# Mutating an antibody against glycine cleavage system H protein

The target is glycine cleavage system H protein: MEVKGYTFPDDLYYDKNHFWARVEGDTVVMGTTDLTQKMAGEITFVDVPEEDDEVNQGKPFGSIESGKWVGRVYAVVSGEVIEGNEDLEDEPELINEDCYGKGWICKIKPEELEEELGNLLKGDDYLAWVEEEIAKNEPK

The starting antibody Fv, numbered sequentially along each chain: VH: QVQLVQSGAEVKKPGASVKVSCKASGYTSTKYYIHWVRQAPGQGLEWMGYILTYIGHTKYNEKFKGKATMTSDTSASTAYMELSSLRSDDTAVYYCARSDYDDYFLVYWGQGTTVTVSS VL: DIVMTQSPSTLSASVGDRVTITCKASQSFFISVAWYQQKPGKAPKLLISDASTLQSGVPSRFSGSGSGTEFTLTISSLQPDDFATYFCQQVGYVPFTFGQGTKLEIK

Here is the predicted structure of the unmutated complex.
């Protein structure tokens, strides 16, 4: 799927903090979107979440930086972090190169998966929302 | 319970350096940011940068790169900011402030350190 | 740099008044907004985070709102302790810019 030059795979869930979720069996993999990595510029630092960190849907639990941008990493679902992407410690720019693949941030074991997926957006519902958000912030 | 105590006031001549300390105490996580904020006499607040204390990761306001150097000593629960090549317009109150690991809002503030630069 | 423009610069009000301070950001994408109170000779105190989240120990007469580029701090019924200078701050783009401040004075 594509909106205003930004790519959003149609097999993912998205939150309103610009993070994606991929359900893989009983785990959720998350990362940030093409919108974020293009608007932030080159990512220079990710404080990779640690195993056993407990997270709550929609709450910040980590950080991500570019040259002049400093962002918070928000949990897409509640649960326990079971793995952080250690490759981002040395190569944070993997987020720019492949934000939906190699640029994944962490994996979460969800507590309330089916309920919390209902709070996320996907497909045309997400495209409508994100297009409106991009339009609000376009330079004039 | 969480407290930030800064070193005392300093009077310096142009060209000198000053190192301000910020000691944290209380029952807190080891993962937090110490930010530095300056306020010149009669002026507003100006963010200078931060340090993530447990790994020493820093971010500077470009205006203060080369002027300010932020460091931390985790064994002493103390952050430092050194200002070099002082000029009279570096006269200000310098605050340290703490934010949590994943949050950049300045919840706890030190009392401020007045640095006066005069000839 | 993100510019945070506060208005008004100075506000005169009486105890019991409802006051509103406005902060306009030069852009809104990927920023969060906080509000601080500062009294003479004292460090600033955080009142509101994330535009609207009231900090622990801050009286409920304080509230924050806003989205996009415009944010407000409201004091619903002004008390003597509220006469101070107020600053907004954006968090997101380095430097984490403060507004120029609003001095709230007793009338």
């Amino acid at each position: 799927m594509e909106v205003k030059g930004y790519t959003f795979p149609d097999d993912l869930y998205y939150d309103k903090n610009h993070f994606w979720a991929r359900v893989e069996g009983d785990t959720v993999v998350m990362g940030t979107t093409d919108l974020t990595q293009k608007m932030a510029g080159e990512i220079t630092f990710v404080d990779v979440p640690e195993e056993d960190d407990e997270v709550n849907q929609g709450k910040p639990f980590g950080s991500i930086e570019s040259g002049k941008w400093v962002g918070r990493v928000y949990a897409v679902v509640s649960g326990e972090v079971i793995e952080g992407n250690e490759d981002l410690e040395d190569e944070p720019e993997l987020i720019n190169e492949d934000c939906y693949g190699k640029g994944w941030i962490c994996k979460i074991k969800p507590e309330e998966l089916e309920e919390e997926l209902g709070n996320l957006l996907k497909g045309d519902d997400y495209l409508a929302w994100v297009e409106e958000e991009i339009a609000k912030n376009e330079p004039k | 319970q969480v407290q930030l105590v800064q070193s005392g006031a300093e009077v310096k001549k142009p060209g000198a350096s000053v190192k301000v300390s910020c000691k944290a105490s209380g029952y807190t996580s080891t993962k937090y940011y110490i930010h530095w904020v300056r306020q010149a006499p009669g002026q507003g607040l100006e963010w200078m940068g931060y340090i993530l204390t447990y790994i020493g990761h820093t971010k500077y306001n470009e205006k203060f790169k080369g002027k300010a150097t932020m460091t931390s000593d985790t064994s002493a629960s103390t952050a430092y900011m050194e200002l070099s090549s002082l000029r009279s317009d570096d006269t200000a109150v310098y605050y340290c402030a703490r934010s949590d690991y994943d949050d950049y809002f300045l919840v706890y503030w030190g009392q401020g350190t007045t640095v006066t630069v005069s000839s | 740099d993100i510019v945070m423009t506060q208005s008004p610069s100075t506000l005169s009000a009486s105890v019991g008044d409802r006051v509103t301070i406005t902060c306009k950001a030069s852009q809104s994408f990927f920023i969060s907004v906080a509000w601080y109170q500062q009294k003479p000779g004292k460090a600033p105190k955080l009142l509101i985070s994330d535009a609207s989240t009231l900090q622990s120990g801050v009286p409920s007469r304080f509230s924050g709102s806003g989205s996009g580029t415009e944010f407000t701090l409201t004091i619903s019924s002004l008390q003597p302790d509220d006469f101070a200078t107020y600053f907004c701050q954006q968090v997101g783009y380095v430097p984490f810019t403060f507004g120029q401040g609003t001095k709230l004075e007793i009338k």

All structures and binding outcomes here are computed predictions, not measurements.

## Heavy-chain Lys59→Ala; light-chain Phe29→Gln, Ser32→Thr, Tyr93→Trp

Do these mutations weaken binding?

Prediction: No, it is about unchanged, and the starting design stays. Heavy-chain Ala59 loses the salt bridge to target Glu65, and light-chain Gln29 leaves target Leu35. Light-chain Trp93 adds packing against target Lys68, perhaps compensating.

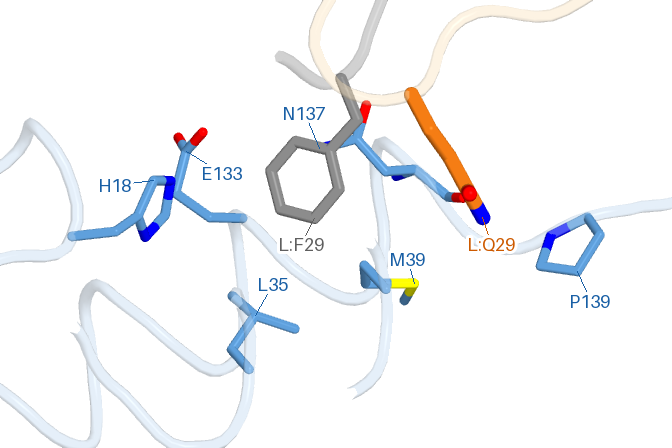
Light-chain Phe29→Gln near target Met39 and Asn137, with the old side chain gray, the new orange and target residues blue. The close-ups each come from a single predicted structure, whose polar contacts are dashed; only those that persist from model to model count as bonds in the text.

## Heavy-chain Ile55→Leu, Tyr104→Asn; light-chain Phe29→Val, Phe30→Leu

Should this candidate bind worse than the start?

Prediction: No, about the same, and it is set aside. Removing three aromatic rings costs packing, but the antibody shifts and forms salt bridges to target Asp53 and Lys68, possibly offsetting that.

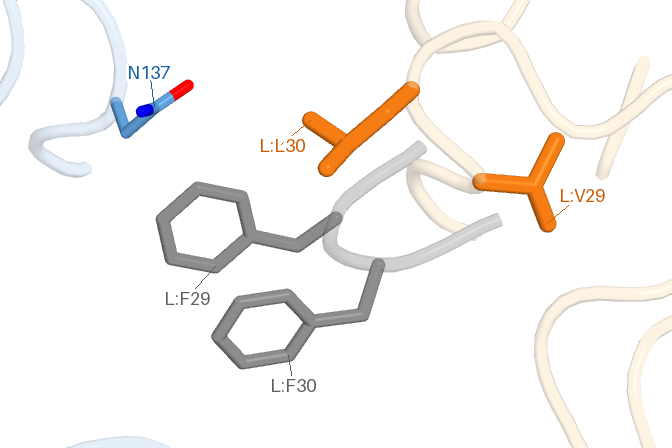
Light-chain Phe29→Val and Phe30→Leu near target Asn137, with the old binder overlaid on the new pose.

## Heavy-chain Tyr33→Pro, Tyr54→Phe; light-chain Gly92→Asn, Tyr93→Asn

Does this candidate outperform the start?

Prediction: No, it underperforms. Light-chain Asn93 lies against target Lys68, whereas tyrosine met target Trp69. The pose moves, and light-chain Phe29 loses target Leu35 and Met39, so reduced hydrophobic packing may contribute.

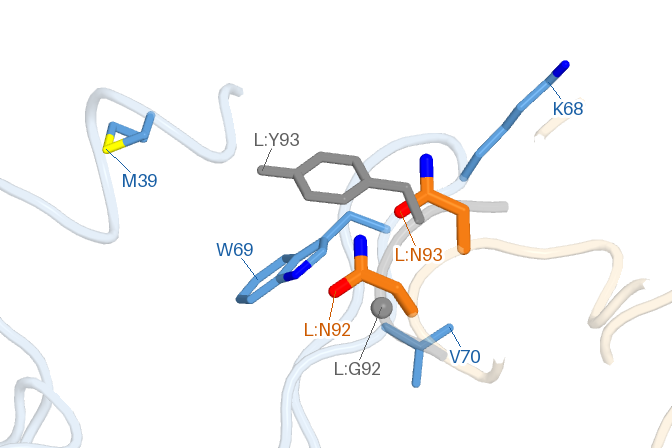
Light-chain Gly92→Asn and Tyr93→Asn beside target Lys68, Trp69 and Val70.

## Heavy-chain Tyr101→Val; light-chain Ser28→Arg, Gly92→Leu, Phe96→Tyr

Say we make these mutations: gain, loss or no real change?

Prediction: A large loss. Hydrogen bonds disappear between heavy-chain 101 and target Asp47, and between the backbones of light-chain 92 and target Val70. Light-chain Arg28 also approaches target Lys140, probably causing repulsion.

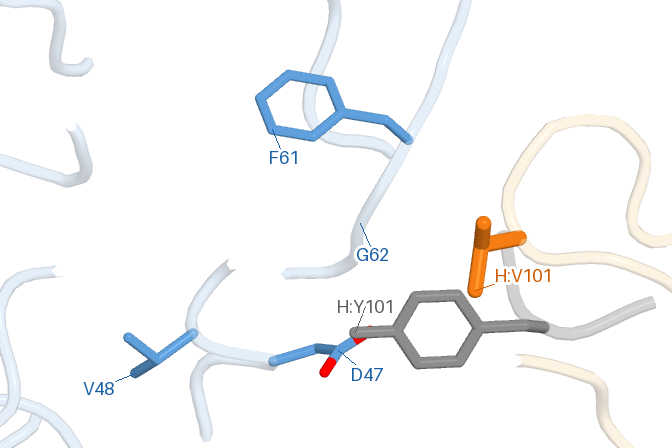
Heavy-chain Tyr101→Val near target Asp47 and Phe61.

## Heavy-chain Ser29→Phe

Is complex formation favored or disfavored?

Prediction: Neither, so the start remains the best design so far. Neither side chain makes lasting contact with the target.

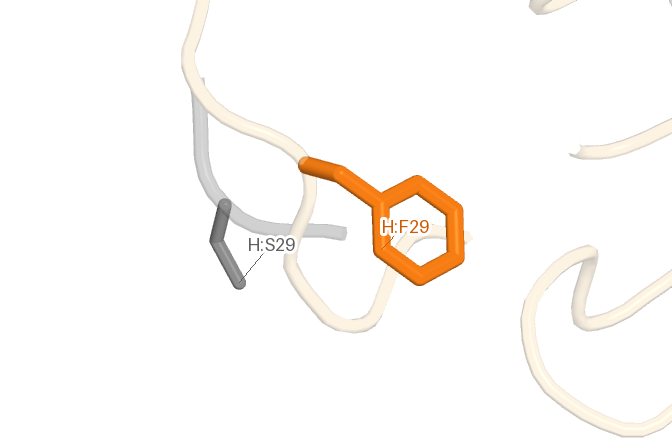
Heavy-chain Ser29→Phe, with the old binder overlaid on the new pose and no target residue nearby.

## Heavy-chain Leu52→Asp; light-chain Asp50→Glu

Does this pair make a weaker binder?

Prediction: No, binding holds level, and the pair is dropped. Light-chain Glu50 keeps its charge but loses the salt bridge to target Arg72, suggesting that bridge is dispensable here.

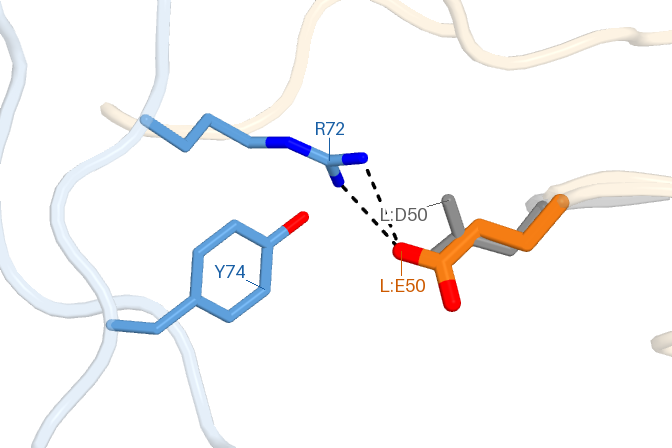
Light-chain Asp50→Glu near target Arg72 and Tyr74.

## Heavy-chain Tyr54→Phe, Asp102→Asn

Should we expect worse binding from this candidate?

Prediction: No, better, and both mutations carry forward. Where aspartate only rested against target Pro60, heavy-chain Asn102 also hydrogen-bonds to its backbone and reaches target Phe61. An amide can donate a hydrogen bond that a carboxylate cannot, which may help. Heavy-chain Asp103 also gains a salt bridge to target Arg72. Heavy-chain Phe54 makes no stable contact, though neither mutation is tested alone.

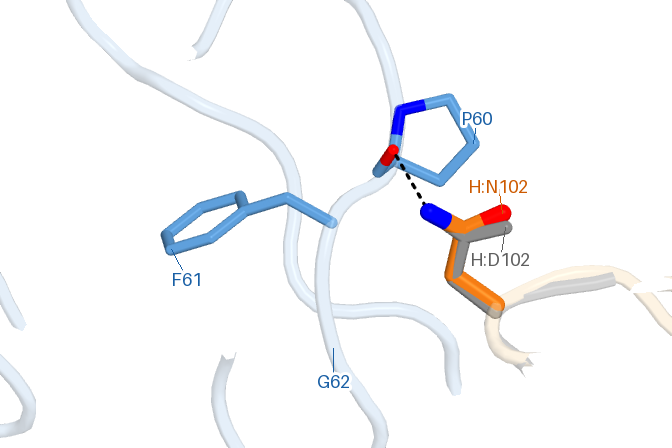
Heavy-chain Asp102→Asn beside target Pro60 and Phe61.

## Heavy-chain Ser29→Phe, Val107→Asp

Is it fair to say this pair beats the best design so far?

Prediction: No, it does worse. Neither position touches the target, yet salt bridges to target Asp47 and Arg72 vanish, suggesting an indirect effect.

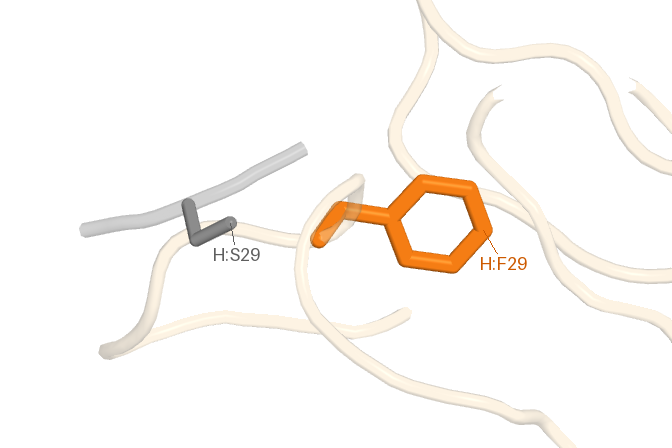
Heavy-chain Ser29→Phe, with the old binder superimposed on the new pose and no target residue in range.

## Light-chain Tyr93→Trp

Does this mutation bring a gain, a loss or no real change?

Prediction: A gain, and it is kept. Light-chain Trp93 retains tyrosine's contact with target Trp69 and adds target Lys68, while light-chain Val94 now also meets that tryptophan. The larger ring probably covers this surface more fully.

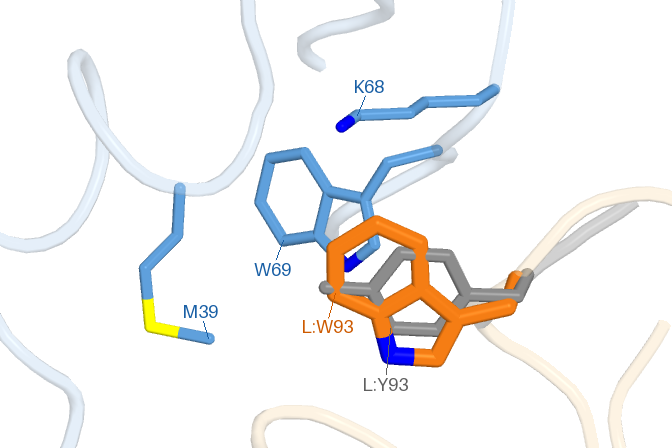
Light-chain Tyr93→Trp beside target Met39, Lys68 and Trp69.

## Heavy-chain Thr53→Ile, Asn102→Asp, Tyr104→Phe; light-chain Phe30→Met

Do these mutations favor or disfavor the complex?

Prediction: They disfavor it. Heavy-chain Asp102 gives up the hydrogen bond to target Pro60 and contact with target Phe61. Light-chain Met30 loses target Leu35 and Met39. Either loss could matter.

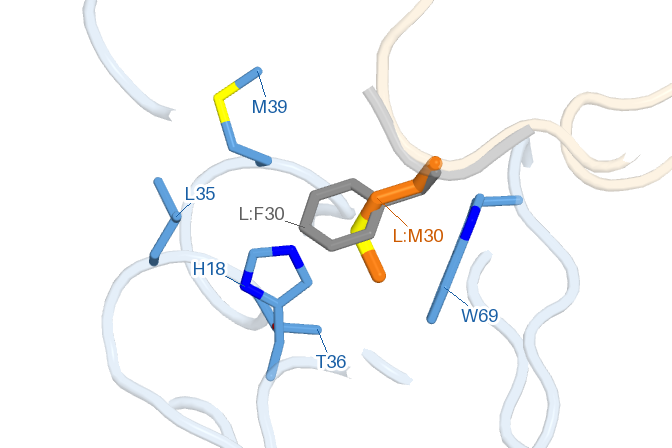
Light-chain Phe30→Met near target His18, Leu35, Met39 and Trp69.

## Heavy-chain Tyr33→His, Asp100→Lys

Is the antibody a weaker binder with this pair?

Prediction: No, it is much the same, and the pair is not kept. Heavy-chain Tyr33 only grazed the target, and neither new residue engages it.

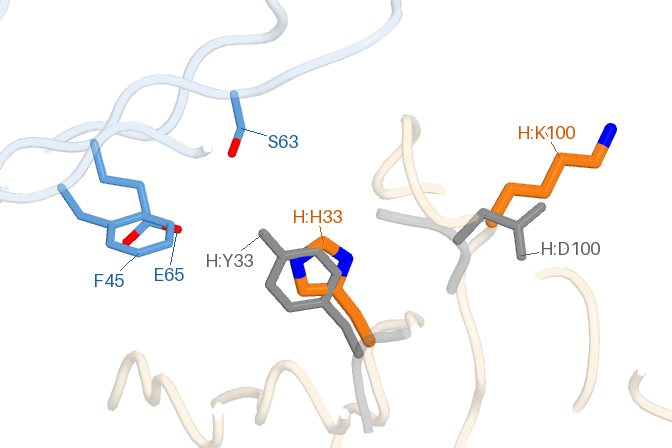
Heavy-chain Tyr33→His and Asp100→Lys with target Phe45, Ser63 and Glu65.

## Heavy-chain Lys31→Asp, Tyr33→His, Val107→Asp; light-chain Ala51→Val

Should this candidate bind worse than the best design so far?

Prediction: No, better, and all four mutations carry forward. None of the new residues holds a target contact. Heavy-chain Ile55 regains packing against target Phe45, while salt bridges to target Asp47 and Arg72 are lost. The contacts do not explain the gain, particularly as heavy-chain Asp107 also appears in an earlier losing candidate.

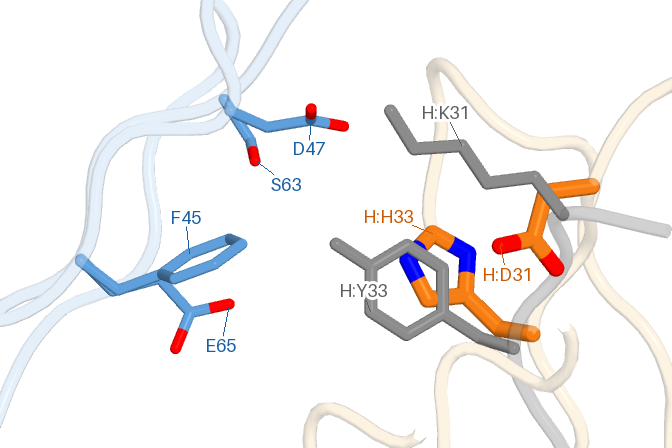
Heavy-chain Tyr33→His and Lys31→Asp with target Phe45, Asp47 and Glu65.

## Heavy-chain Tyr50→Gln; light-chain Phe29→Tyr, Asp50→Ile, Trp93→Leu

Does this set outperform the best design so far?

Prediction: No, it falls far behind. Heavy-chain Gln50 loses the hydrogen bond to target Glu65, light-chain Ile50 cannot form a salt bridge with target Arg72, and light-chain Leu93 misses target Met39 and Lys68. New contacts from light-chain Tyr29 apparently cannot compensate.

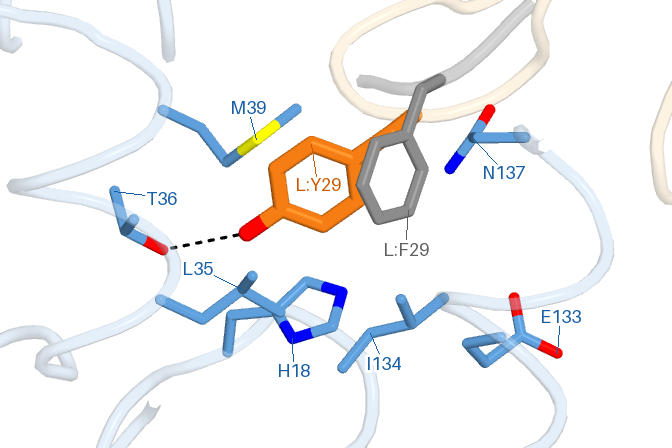
Light-chain Phe29→Tyr among target Leu35, Thr36, Met39 and Asn137.

## Heavy-chain His57→Ser; light-chain Trp93→Val

Suppose we introduce both: gain, loss or little change?

Prediction: A large loss. Heavy-chain Ser57 loses target Phe45 and Glu65, and light-chain Val93 only brushes target Lys68 and Trp69. Both side chains are probably too short to fill the space left.

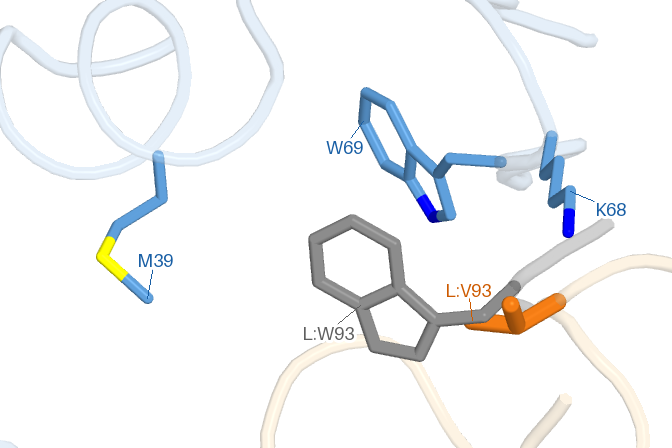
Light-chain Trp93→Val near target Met39, Lys68 and Trp69.

## Heavy-chain Tyr101→His, Asp103→Gln

Does this pair help or hinder complex formation?

Prediction: Neither, so it is left out. Heavy-chain His101 preserves the hydrogen bond to target Asp47 with less packing, while heavy-chain Gln103 gains one to target Arg72, plausibly an even trade.

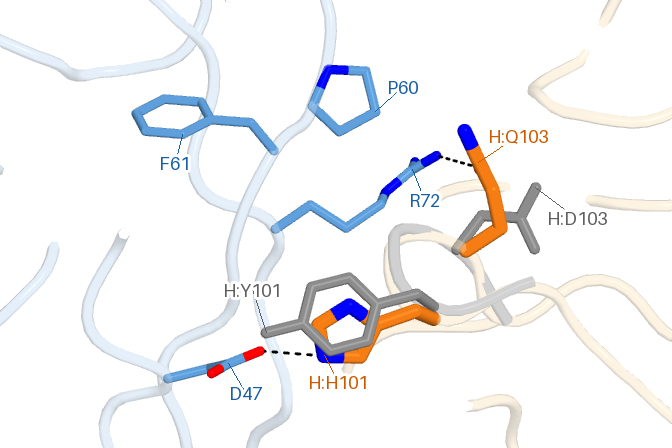
Heavy-chain Tyr101→His and Asp103→Gln near target Asp47 and Arg72.

## Light-chain Val94→Leu

Does this mutation weaken binding?

Prediction: No, it is about unchanged, and valine stays. Leucine adds contact with target Val70 to no evident benefit, and the backbone hydrogen bond to target Lys68 persists.

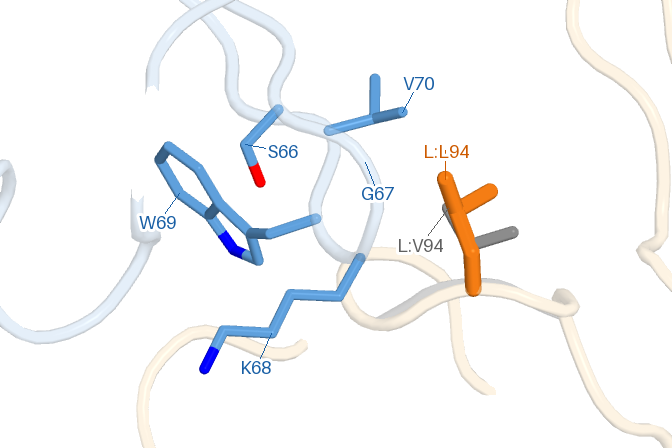
Light-chain Val94→Leu beside target Lys68, Trp69 and Val70.

## Heavy-chain His57→Tyr; light-chain Trp93→Gln

Should this pair bind worse than the best design so far?

Prediction: Yes, far worse. Heavy-chain Tyr57 preserves histidine's contacts with target Phe45 and Glu65, but light-chain Gln93 loses target Met39 and scarcely reaches target Lys68 and Trp69. The missing tryptophan is the likelier cause, though it is not isolated.

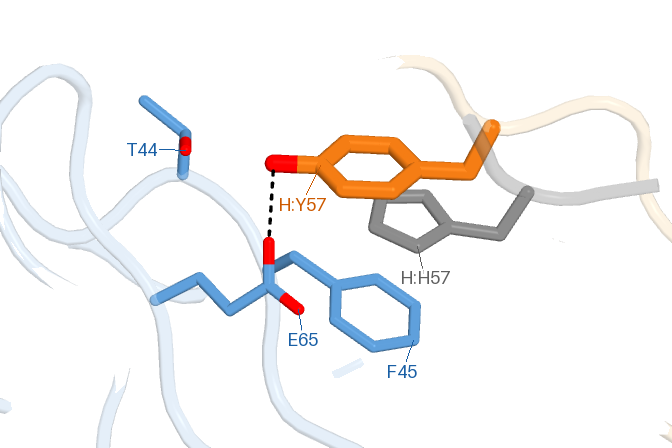
Heavy-chain His57→Tyr beside target Phe45 and Glu65.

## The resulting design

The best design overall combines heavy-chain Lys31→Asp, Tyr33→His, Tyr54→Phe, Asp102→Asn and Val107→Asp with light-chain Ala51→Val and Tyr93→Trp. It is predicted to bind far better than the start, with a confidently modeled interface.

Its sequence: VH: QVQLVQSGAEVKKPGASVKVSCKASGYTSTDYHIHWVRQAPGQGLEWMGYILTFIGHTKYNEKFKGKATMTSDTSASTAYMELSSLRSDDTAVYYCARSDYNDYFLDYWGQGTTVTVSS VL: DIVMTQSPSTLSASVGDRVTITCKASQSFFISVAWYQQKPGKAPKLLISDVSTLQSGVPSRFSGSGSGTEFTLTISSLQPDDFATYFCQQVGWVPFTFGQGTKLEIK

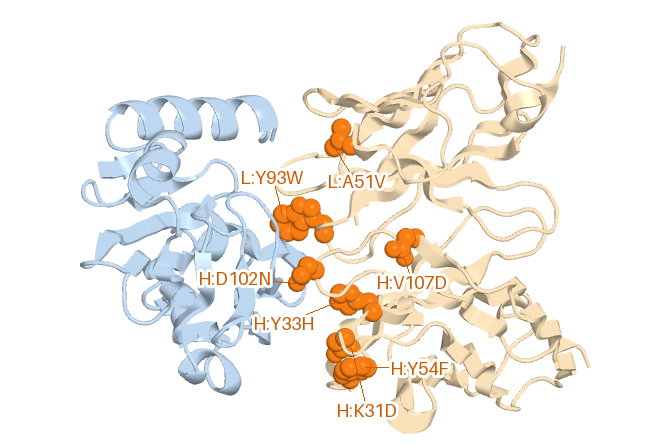
The final complex, with the target pale blue, the binder pale orange and mutated side chains as orange spheres.

## What this target wants

The predictions most clearly favor tryptophan at light-chain 93, covering target Met39, Lys68 and Trp69. Beside it, light-chain Gly92 and Val94 pair with the target's backbone, and position 94 accepts leucine too. Light-chain Phe29 and Phe30 cover the helical surface around target Leu35, although one shifted pose manages without them.

On the heavy chain, the favored design surrounds target Glu65 with hydrogen-bond donors and positive charge from Tyr50, His57 and Lys59. It places a hydrogen-bonding ring at heavy-chain 101, facing target Asp47, and neutral asparagine at heavy-chain 102, against target Pro60 and Phe61.

The predictions argue against small or non-aromatic residues at light-chain 93, and against stripping several hydrogen bonds at once, though both warnings come from combined mutations. Individual salt bridges appear easier to give up.